The binder covers a mixed surface on a HicB-like antitoxin domain-containing protein from Chlamydomonas: strands bearing tryptophan and methionine, helices carrying acidic and aromatic side chains, and loops with exposed backbone. The binder is a 119-residue nanobody, numbered sequentially along its chain rather than by an antibody scheme.

Target sequence: MKVSFVGVHFVFGPEWNEIWVPDVGGACVMASSIDEAMADITSQLEACLEDYTDTGRDIPPASDEAKAMVKAADMLKDFQVEMPGAYPQPTAQHVVVVTCELMDGRDSANVPSSYVPSGPDKGKHQPIYAK

Starting nanobody: QVQLVESGGGLVQAGGSLRLSCGASGTISNVIATGWYRQASGKQRELVASINELGFTNYADSVKGRFTISRDNAKNTVYLQMNSLKPEDTAVYYCKANVASSSGIETYWGQGTQVTVSS

Modelled complex:
Amino acid sequence: MKVSFVGVHFVFGPEWNEIWVPDVGGACVMASSIDEAMADITSQLEACLEDYTDTGRDIPPASDEAKAMVKAADMLKDFQVEMPGAYPQPTAQHVVVVTCELMDGRDSANVPSSYVPSGPDKGKHQPIYAK
Amino acid sequence: QVQLVESGGGLVQAGGSLRLSCGASGTISNVIATGWYRQASGKQRELVASINELGFTNYADSVKGRFTISRDNAKNTVYLQMNSLKPEDTAVYYCKANVASSSGIETYWGQGTQVTVSS
């Protein structure tokens, strides 16, 4: 099953890119390039969501772009208070869409009837990120 | 359960040097940032230095040019090299780590190590 969440890409300086997925609190990465950050956040989000399903927790609902941006900004502010001066103000921030596959929800033409993925797709269409 | 362990504290004369180490008692993955904090008697705990996963560092103004934070990825250990120590640097020094897990960013603290700088 494919699931998508809104991520917020913060640029803190040359070669300092972070992507935070505010609806899945541990899904955050930092990398020297946006391309590396996008690859890393996809893997990190997948790992976080697999841990949700492995531990019997419901996957969090995805926010829209506006709500995700507010959540991410609040998370950054909290981190800046905790570590004064460790994070500069971002020079840019962008919305991105992070999509990954879940083992439990993966579609397969060969899935036996006894292994039908649980539940309908609960994801909403996400606004696109324009790079 | 993982605990951070500080070492390298002690008594030193003003102008001397100490090197603090921060390691873990168990396996930690996904450490995104590590910081050194200090608390002098009767004062609030303050950030001294921090280093993130990309190696970007930050220092309190009072220690810039004298203290250096570094990380040894092979040993998974963070160091604070303290040079030109002053009596005002006397405090308990704590390390803190921010660790990403599925449910969020968790914070771990060490128990602290005493640094005493005599005049």
């Amino acid at each position: 099953m494919k699931v998508s969440f809104v991520g917020v890409h913060f640029v803190f300086g040359p070669e300092w890119n972070e992507i935070w997925v505010p609806d899945v609190g541990g899904a955050c990465v930092m990398a020297s390039s946006i391309d590396e950050a996008m690859a890393d956040i996809t893997s990190q989000l997948e790992a976080c969501l697999e841990d949700y399903t492995d531990t019997g927790r419901d996957i969090p609902p995805a926010s829209d772009e506006a709500k995700a941006m507010v959540k991410a900004a609040d998370m950054l502010k909290d981190f800046q208070v905790e570590m004064p001066g460790a994070y500069p103000q971002p020079t840019a921030q962008h919305v991105v869409v992070v999509t990954c596959e879940l083992m439990d929800g993966r579609d397969s033409a060969n899935v036996p009837s006894s292994y039908v993925p649980s539940g309908p797709d609960k994801g909403k269409h996400q606004p696109i990120y324009a790079k | 359960q993982v605990q951070l362990v500080e070492s390298g504290g002690g008594l030193v004369q003003a102008g001397g040097s100490l090197r603090l180490s921060c390691g873990a008692s168990g396996t930690i993955s996904n450490v995104i940032a590590t910081g050194w904090y200090r608390q002098a008697s009767g004062k609030q705990r303050e950030l001294v230095a921090s280093i993130n996963e990309l190696g970007f560092t930050n220092y309190a103004d009072s220690v810039k040019g004298r203290f250096t934070i570094s990380r040894d990825n092979a040993k998974n250990t963070v160091y604070l090299q303290m040079n030109s120590l002053k009596p005002e640097d006397t405090a308990v020094y704590y390390c803190k780590a921010n660790v990403a897990s599925s449910s969020g960013i968790e914070t771990y603290w060490g128990q602290g190590t005493q640094v005493t700088v005599s005049s």

All structures and binding outcomes here are computed, not measured. Each step modifies the parent sequence, meaning the best design so far, and is compared with it.

At the outset, the nanobody's CDR2 lies over the target's Trp16, Met30 and Ala31. CDR1 and the framework meet the target stretch from Glu82 to Pro84, while CDR3 reaches the target's Cys48, Asp51, Tyr52, Arg57, Phe79 and Glu82.

Step 1 is G104R, in CDR3, where Gly104 grazes the target's Gly25 and Gly26. Against the target, the variant is predicted to perform far worse than the parent sequence. Arg104 makes only the same faint contact. Nearby, binder Ser103 gains a backbone hydrogen bond to target Gly25 and takes over from Ser102 against target Tyr52, while binder Leu47 loses target Met83. The loop may need glycine's flexibility here.

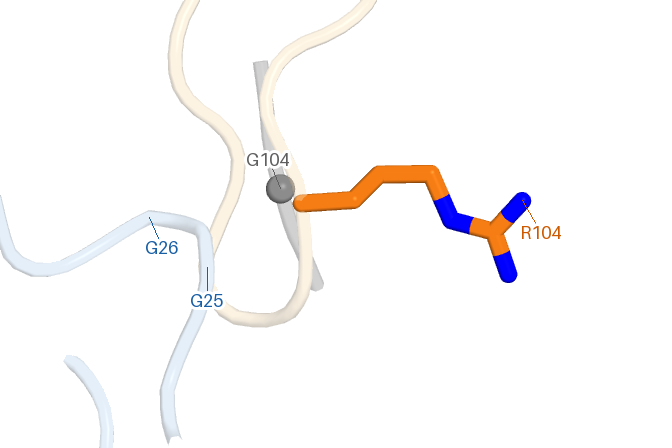
G104R beside target Gly25 and Gly26, with the old side chain in gray, the new one in orange and target residues in blue. Here and below, any dashes link polar atoms that lie close in one sampled model; the text goes by what most predictions agree on, which may be fewer bonds.

Step 2 is T107F, replacing a CDR3 threonine that hydrogen-bonds to the target's Glu82. Put simply, T107F is expected to make this binder stick more tightly. Phe107 rests against Glu82 instead, although binder Asn98 loses target Phe79 and binder Ser102 loses target Tyr52. Covering the glutamate's aliphatic stem may be worth more than the hydrogen bond, since binder Lys96 already pairs with its charge. T107F is carried forward.

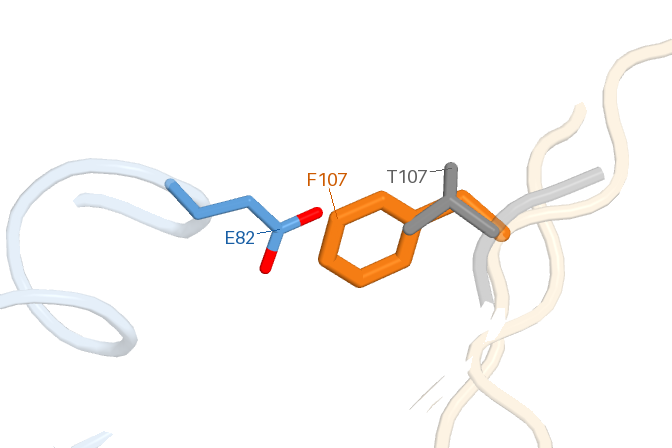
T107F beside target Glu82.

Step 3 combines A33Y/F56Y. Ala33 in CDR1 sits against the target's Met83, and Phe56 in CDR2 against its Glu15 and Trp16. The prediction for the pair: a much worse binder. No reliable pose emerges, so there are no new contacts to read, and this step alone cannot say which tyrosine is responsible.

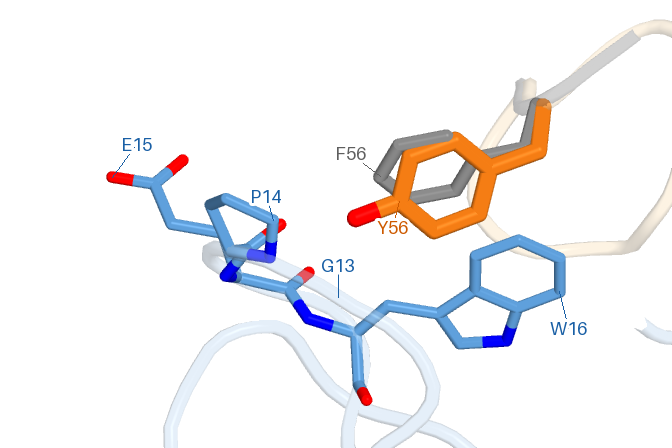
F56Y overlaid on the parent pose, with target Gly13, Pro14, Glu15 and Trp16.

Step 4 tests A100V, at a CDR3 alanine in light contact with the target's Gly26, Cys28 and Gln44. The computed binding call is a large weakening relative to the parent sequence. The model cannot place this variant with confidence. Valine branches right beside the backbone, which may suit this part of the loop poorly, though no structure supports that guess.

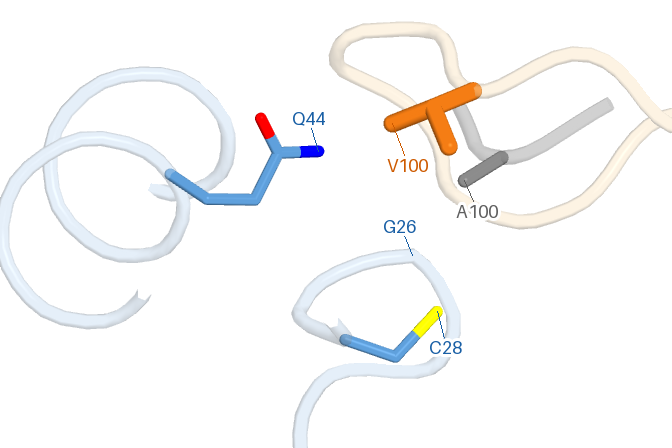
A100V overlaid on the parent pose, with target Gly26, Cys28 and Gln44.

Step 5 is A33F, changing the CDR1 alanine that lies against the target's Met83. Following A33F, the nanobody is predicted to bind far more weakly. Again there is no dependable pose. Aromatic rings often pair well with methionine, but alanine already reaches this one, so a ring probably has no room.

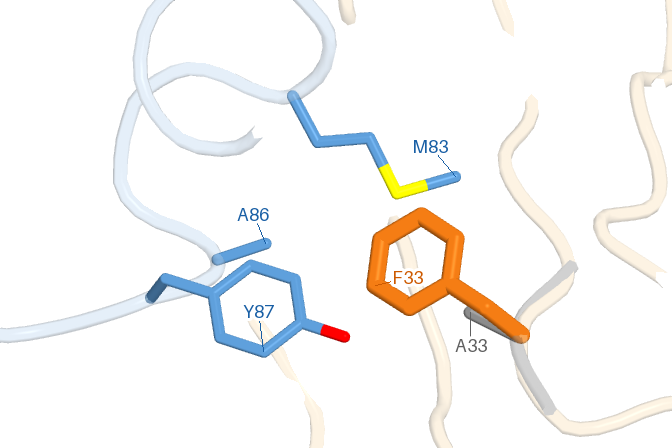
A33F overlaid on the parent pose, with target Met83, Ala86 and Tyr87.

Step 6 is S101G, at a CDR3 serine that brushes the target's Gly25 and Gly26. With S101G, modelled affinity falls sharply. The pose shifts, and Gly101 grazes only Gly25. Binder Phe107 gains target Phe79, but Asn58 loses its hydrogen bond to the target's Pro84 backbone and Ser102 leaves target Cys48. Ser101 may matter more for the loop's shape than for its own contacts.

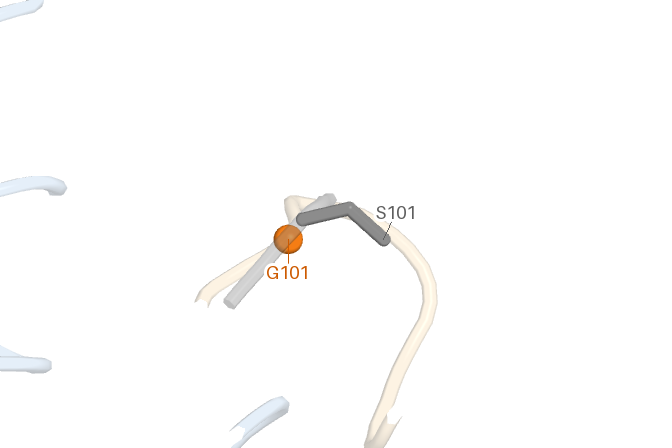
S101G, with the earlier binder overlaid on the new pose and no target residue close enough to draw.

Step 7 makes E53R, reversing the charge of a CDR2 glutamate that rests on the target's Met30. The E53R variant performs far worse than the parent sequence in the prediction. Arg53 still lies against Met30, while binder Asn98 regains target Phe79 and Leu47 loses target Pro84. These modest changes do not explain so large a drop.

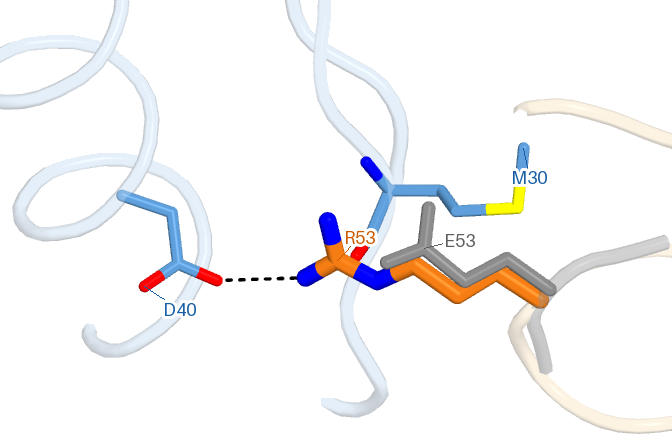
E53R with target Met30 and Asp40.

Step 8 pairs A100R/S103G in CDR3. Ala100 lightly touches the target's Gly26, Cys28 and Gln44, and Ser103 just reaches its Arg57. In short, the pair is predicted to tighten binding. Arg100 hydrogen-bonds to the Cys28 backbone and lies along Cys28 and Gln44, while Gly103 skims the target's Gly25, Gly26 and Tyr52. A long side chain, slender near its base, may reach the strand where valine could not fit, and glycine may ease the turn. Neither is tested alone, so the credit is shared, and both are carried forward.

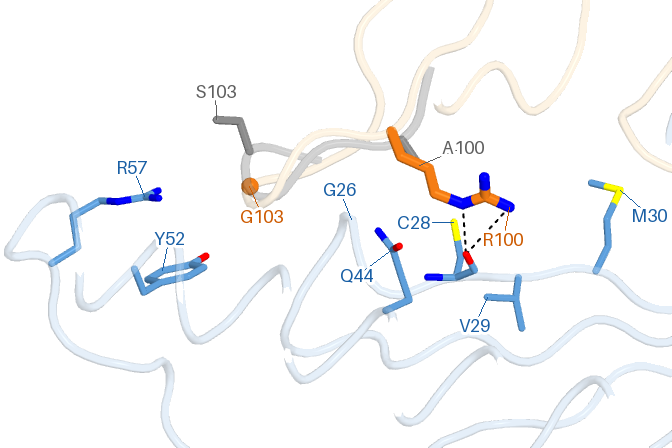
A100R/S103G with target Gly26, Cys28, Val29, Met30, Gln44, Tyr52 and Arg57.

Step 9 introduces N52D/L54N in CDR2. Asn52 contacts the target's Met30, and Leu54 lies across its Trp16, Met30 and Ala31. The computed result: a much worse binder. The nanobody adopts a different pose, in which Asp52 hydrogen-bonds to target Gln44 but sits near the like charge of target Asp40, and Asn54 scarcely reaches target Ser43. Placing more polar groups over a hydrophobic patch plausibly dislodges CDR2, though the two effects cannot be separated.

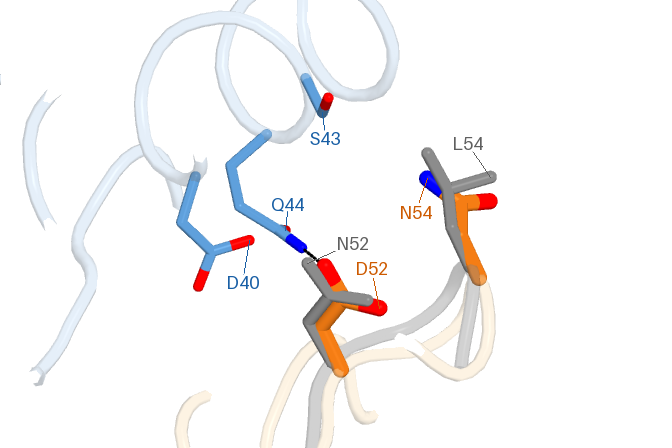
N52D/L54N with target Asp40, Ser43 and Gln44, the earlier binder overlaid on the new pose.

Step 10 takes F56Y alone, at the CDR2 ring that leans on the target's Trp16. Here the predicted call is improved binding relative to the parent sequence. Tyr56 keeps the Trp16 contact and forms no new hydrogen bond, so the contacts leave the gain unexplained. Its hydroxyl may simply suit a partly exposed site. F56Y is carried forward, and suspicion for step 3 moves to A33Y.

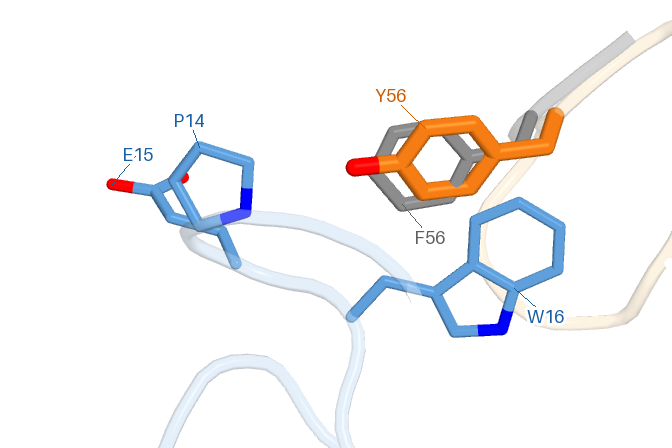
F56Y with target Pro14, Glu15 and Trp16.

Step 11 applies A33Y alone, to the alanine facing the target's Met83. After A33Y, the binder is expected to hold the target far more weakly. No trustworthy pose is found. Tyrosine and phenylalanine fare alike here, which suggests that the ring's bulk is the problem.

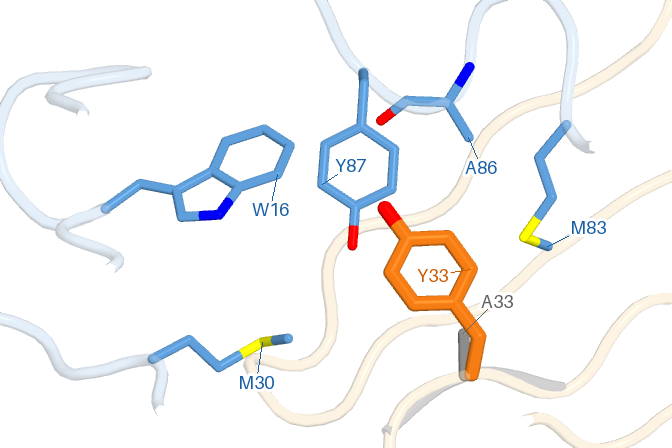
A33Y overlaid on the parent pose, with target Trp16, Met30, Met83, Ala86 and Tyr87.

Step 12 is S102G. In the parent sequence, this CDR3 serine hydrogen-bonds to the target's Asp51 and Arg57, nestles against Cys48, Asp51 and Tyr52, and shares a backbone hydrogen bond with Gly26. With S102G, predicted affinity drops steeply. Gly102 only skims Cys48, Asp51, Tyr52 and Arg57, and the hydrogen bonds are gone. A small hydroxyl that can both donate and accept seems well matched to this pocket of opposite charges.

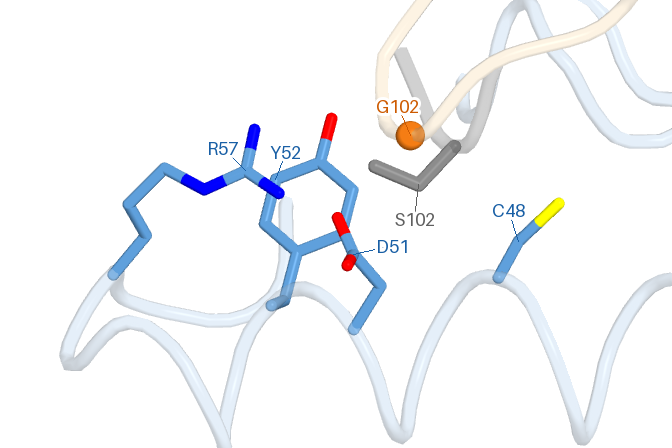
S102G with target Cys48, Asp51, Tyr52 and Arg57.

Step 13 is E53S, shortening the CDR2 glutamate on the target's Met30. Against the target, this variant is modelled to perform far worse than the parent sequence. Ser53 hardly reaches Met30. Binder Ile105 gains target Cys28, but Asn58 loses target Ala86, and Ser102 loses target Cys48 and its backbone bond to Gly26. Since arginine keeps the Met30 contact and also fares badly, length alone seems insufficient, and glutamate's charge may matter too.

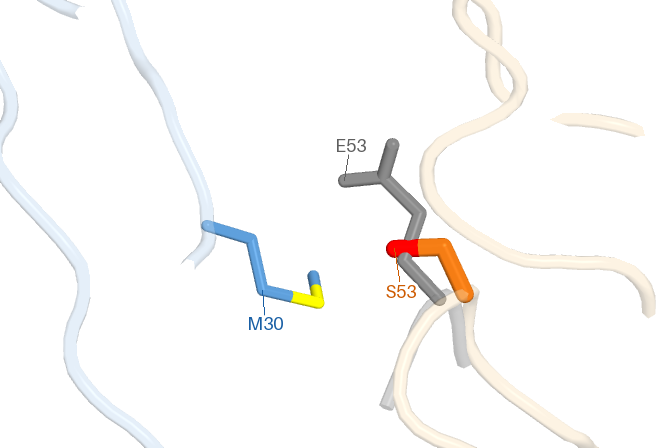
E53S with target Met30, the earlier binder overlaid on the new pose.

Step 14 joins A33Y/G104R, changing the alanine against the target's Met83 and the glycine beside its Gly25 and Gly26. Simply put, the pair should make the binder stick far less tightly, according to the model. The complex has no credible pose. Each substitution has already been unfavorable alone, and there is no sign that either compensates for the other.

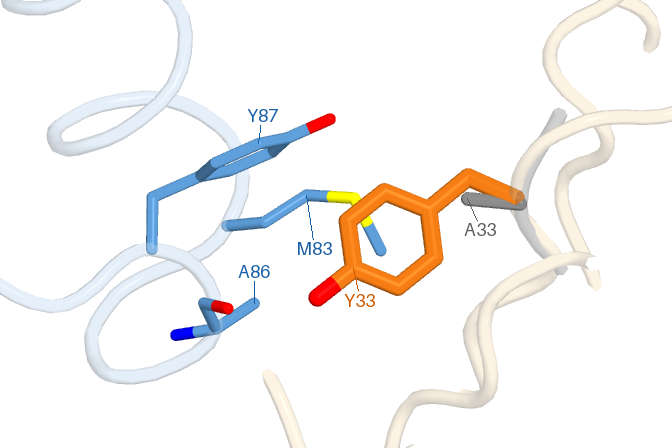
A33Y overlaid on the parent pose, with target Met83, Ala86 and Tyr87.

Step 15 tries G103Y, at a CDR3 glycine that skims the target's Gly25, Gly26, Tyr52 and Arg57. The computed result: essentially no change in binding. Tyr103 lies against Arg57, and binder Ser102 trades its backbone hydrogen bond with target Gly26 for one with Arg57. Gains and losses may cancel, and the position evidently has room for a ring. The parent sequence keeps Gly103.

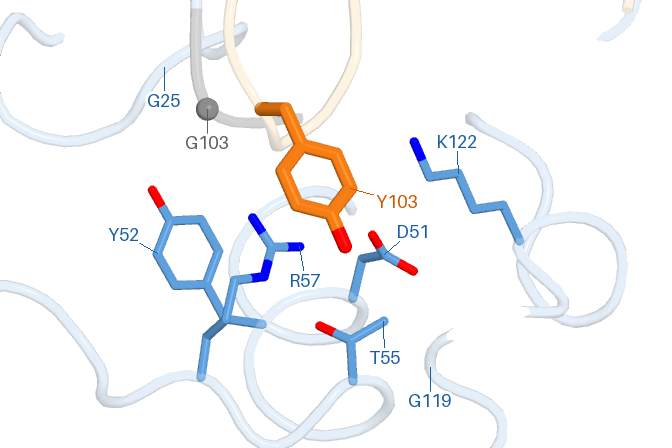
G103Y with target Gly25, Asp51, Tyr52, Thr55, Arg57, Gly119 and Lys122.

Step 16 places G104R in the current parent sequence, where Gly104 still grazes the target's Gly25 and Gly26. The predicted call is greatly weakened binding. Arg104 adds no real contact, and the pose shifts. Binder Ile105 gains target Cys28, but Lys96 no longer packs against target Glu82, and Ser102 loses target Cys48 and its backbone bond to Gly26. As in step 1, the cost seems to come from disturbing the loop.

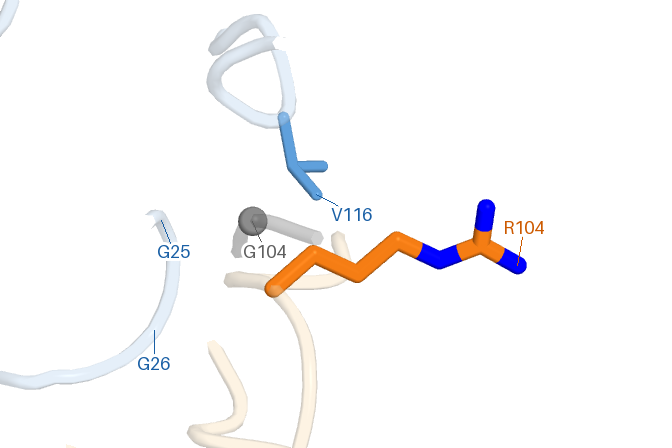
G104R with target Gly25, Gly26 and Val116.

The best design overall is the one from step 10, carrying F56Y/A100R/S103G/T107F. It is predicted to bind far better than the starting nanobody, with a confidently modelled interface.

Final nanobody: QVQLVESGGGLVQAGGSLRLSCGASGTISNVIATGWYRQASGKQRELVASINELGYTNYADSVKGRFTISRDNAKNTVYLQMNSLKPEDTAVYYCKANVRSSGGIEFYWGQGTQVTVSS

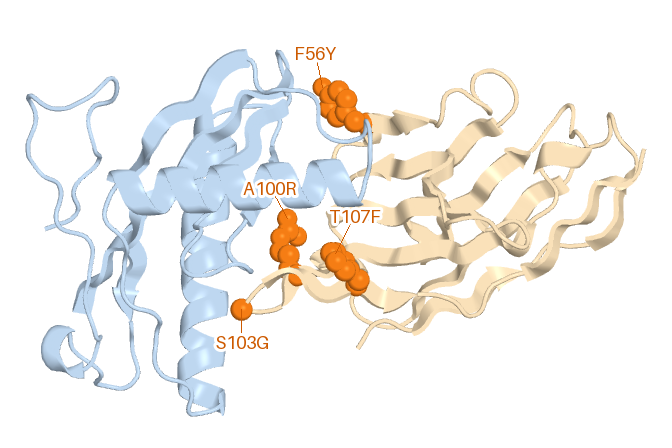
The whole final complex, with the target in pale blue, the binder in pale orange and side chains that differ from the start as orange spheres.

The predictions favor a binder that covers the target's Trp16, Met30 and Ala31 with hydrophobic Leu54 and aromatic Tyr56, keeping Asn52 and Glu53 against Met30. At the target's Glu82, they favor a salt bridge from Lys96, a ring from Phe107 and a backbone hydrogen bond from Tyr37. The adjoining target loop, Met83 to Ala86, is held by small Ala33, hydrophobic Leu47 and hydrogen-bonding Asn58.

In CDR3, the predictions favor Ser102 as a compact polar anchor between the target's Asp51 and Arg57, flanked by Ser101 and Gly104, with Ile105 against target Phe79. Arg100, reaching the target's Cys28 backbone, is favored together with Gly103, though position 103 also accepts tyrosine.

They disfavor rings at binder position 33, valine at 100, glycine at 101 or 102, arginine at 104, arginine or serine at 53, and the polar pair N52D/L54N. Light contact does not mean a position is free to change: Ser101 and Gly104 hardly meet the target, yet replacing either carries a large predicted cost.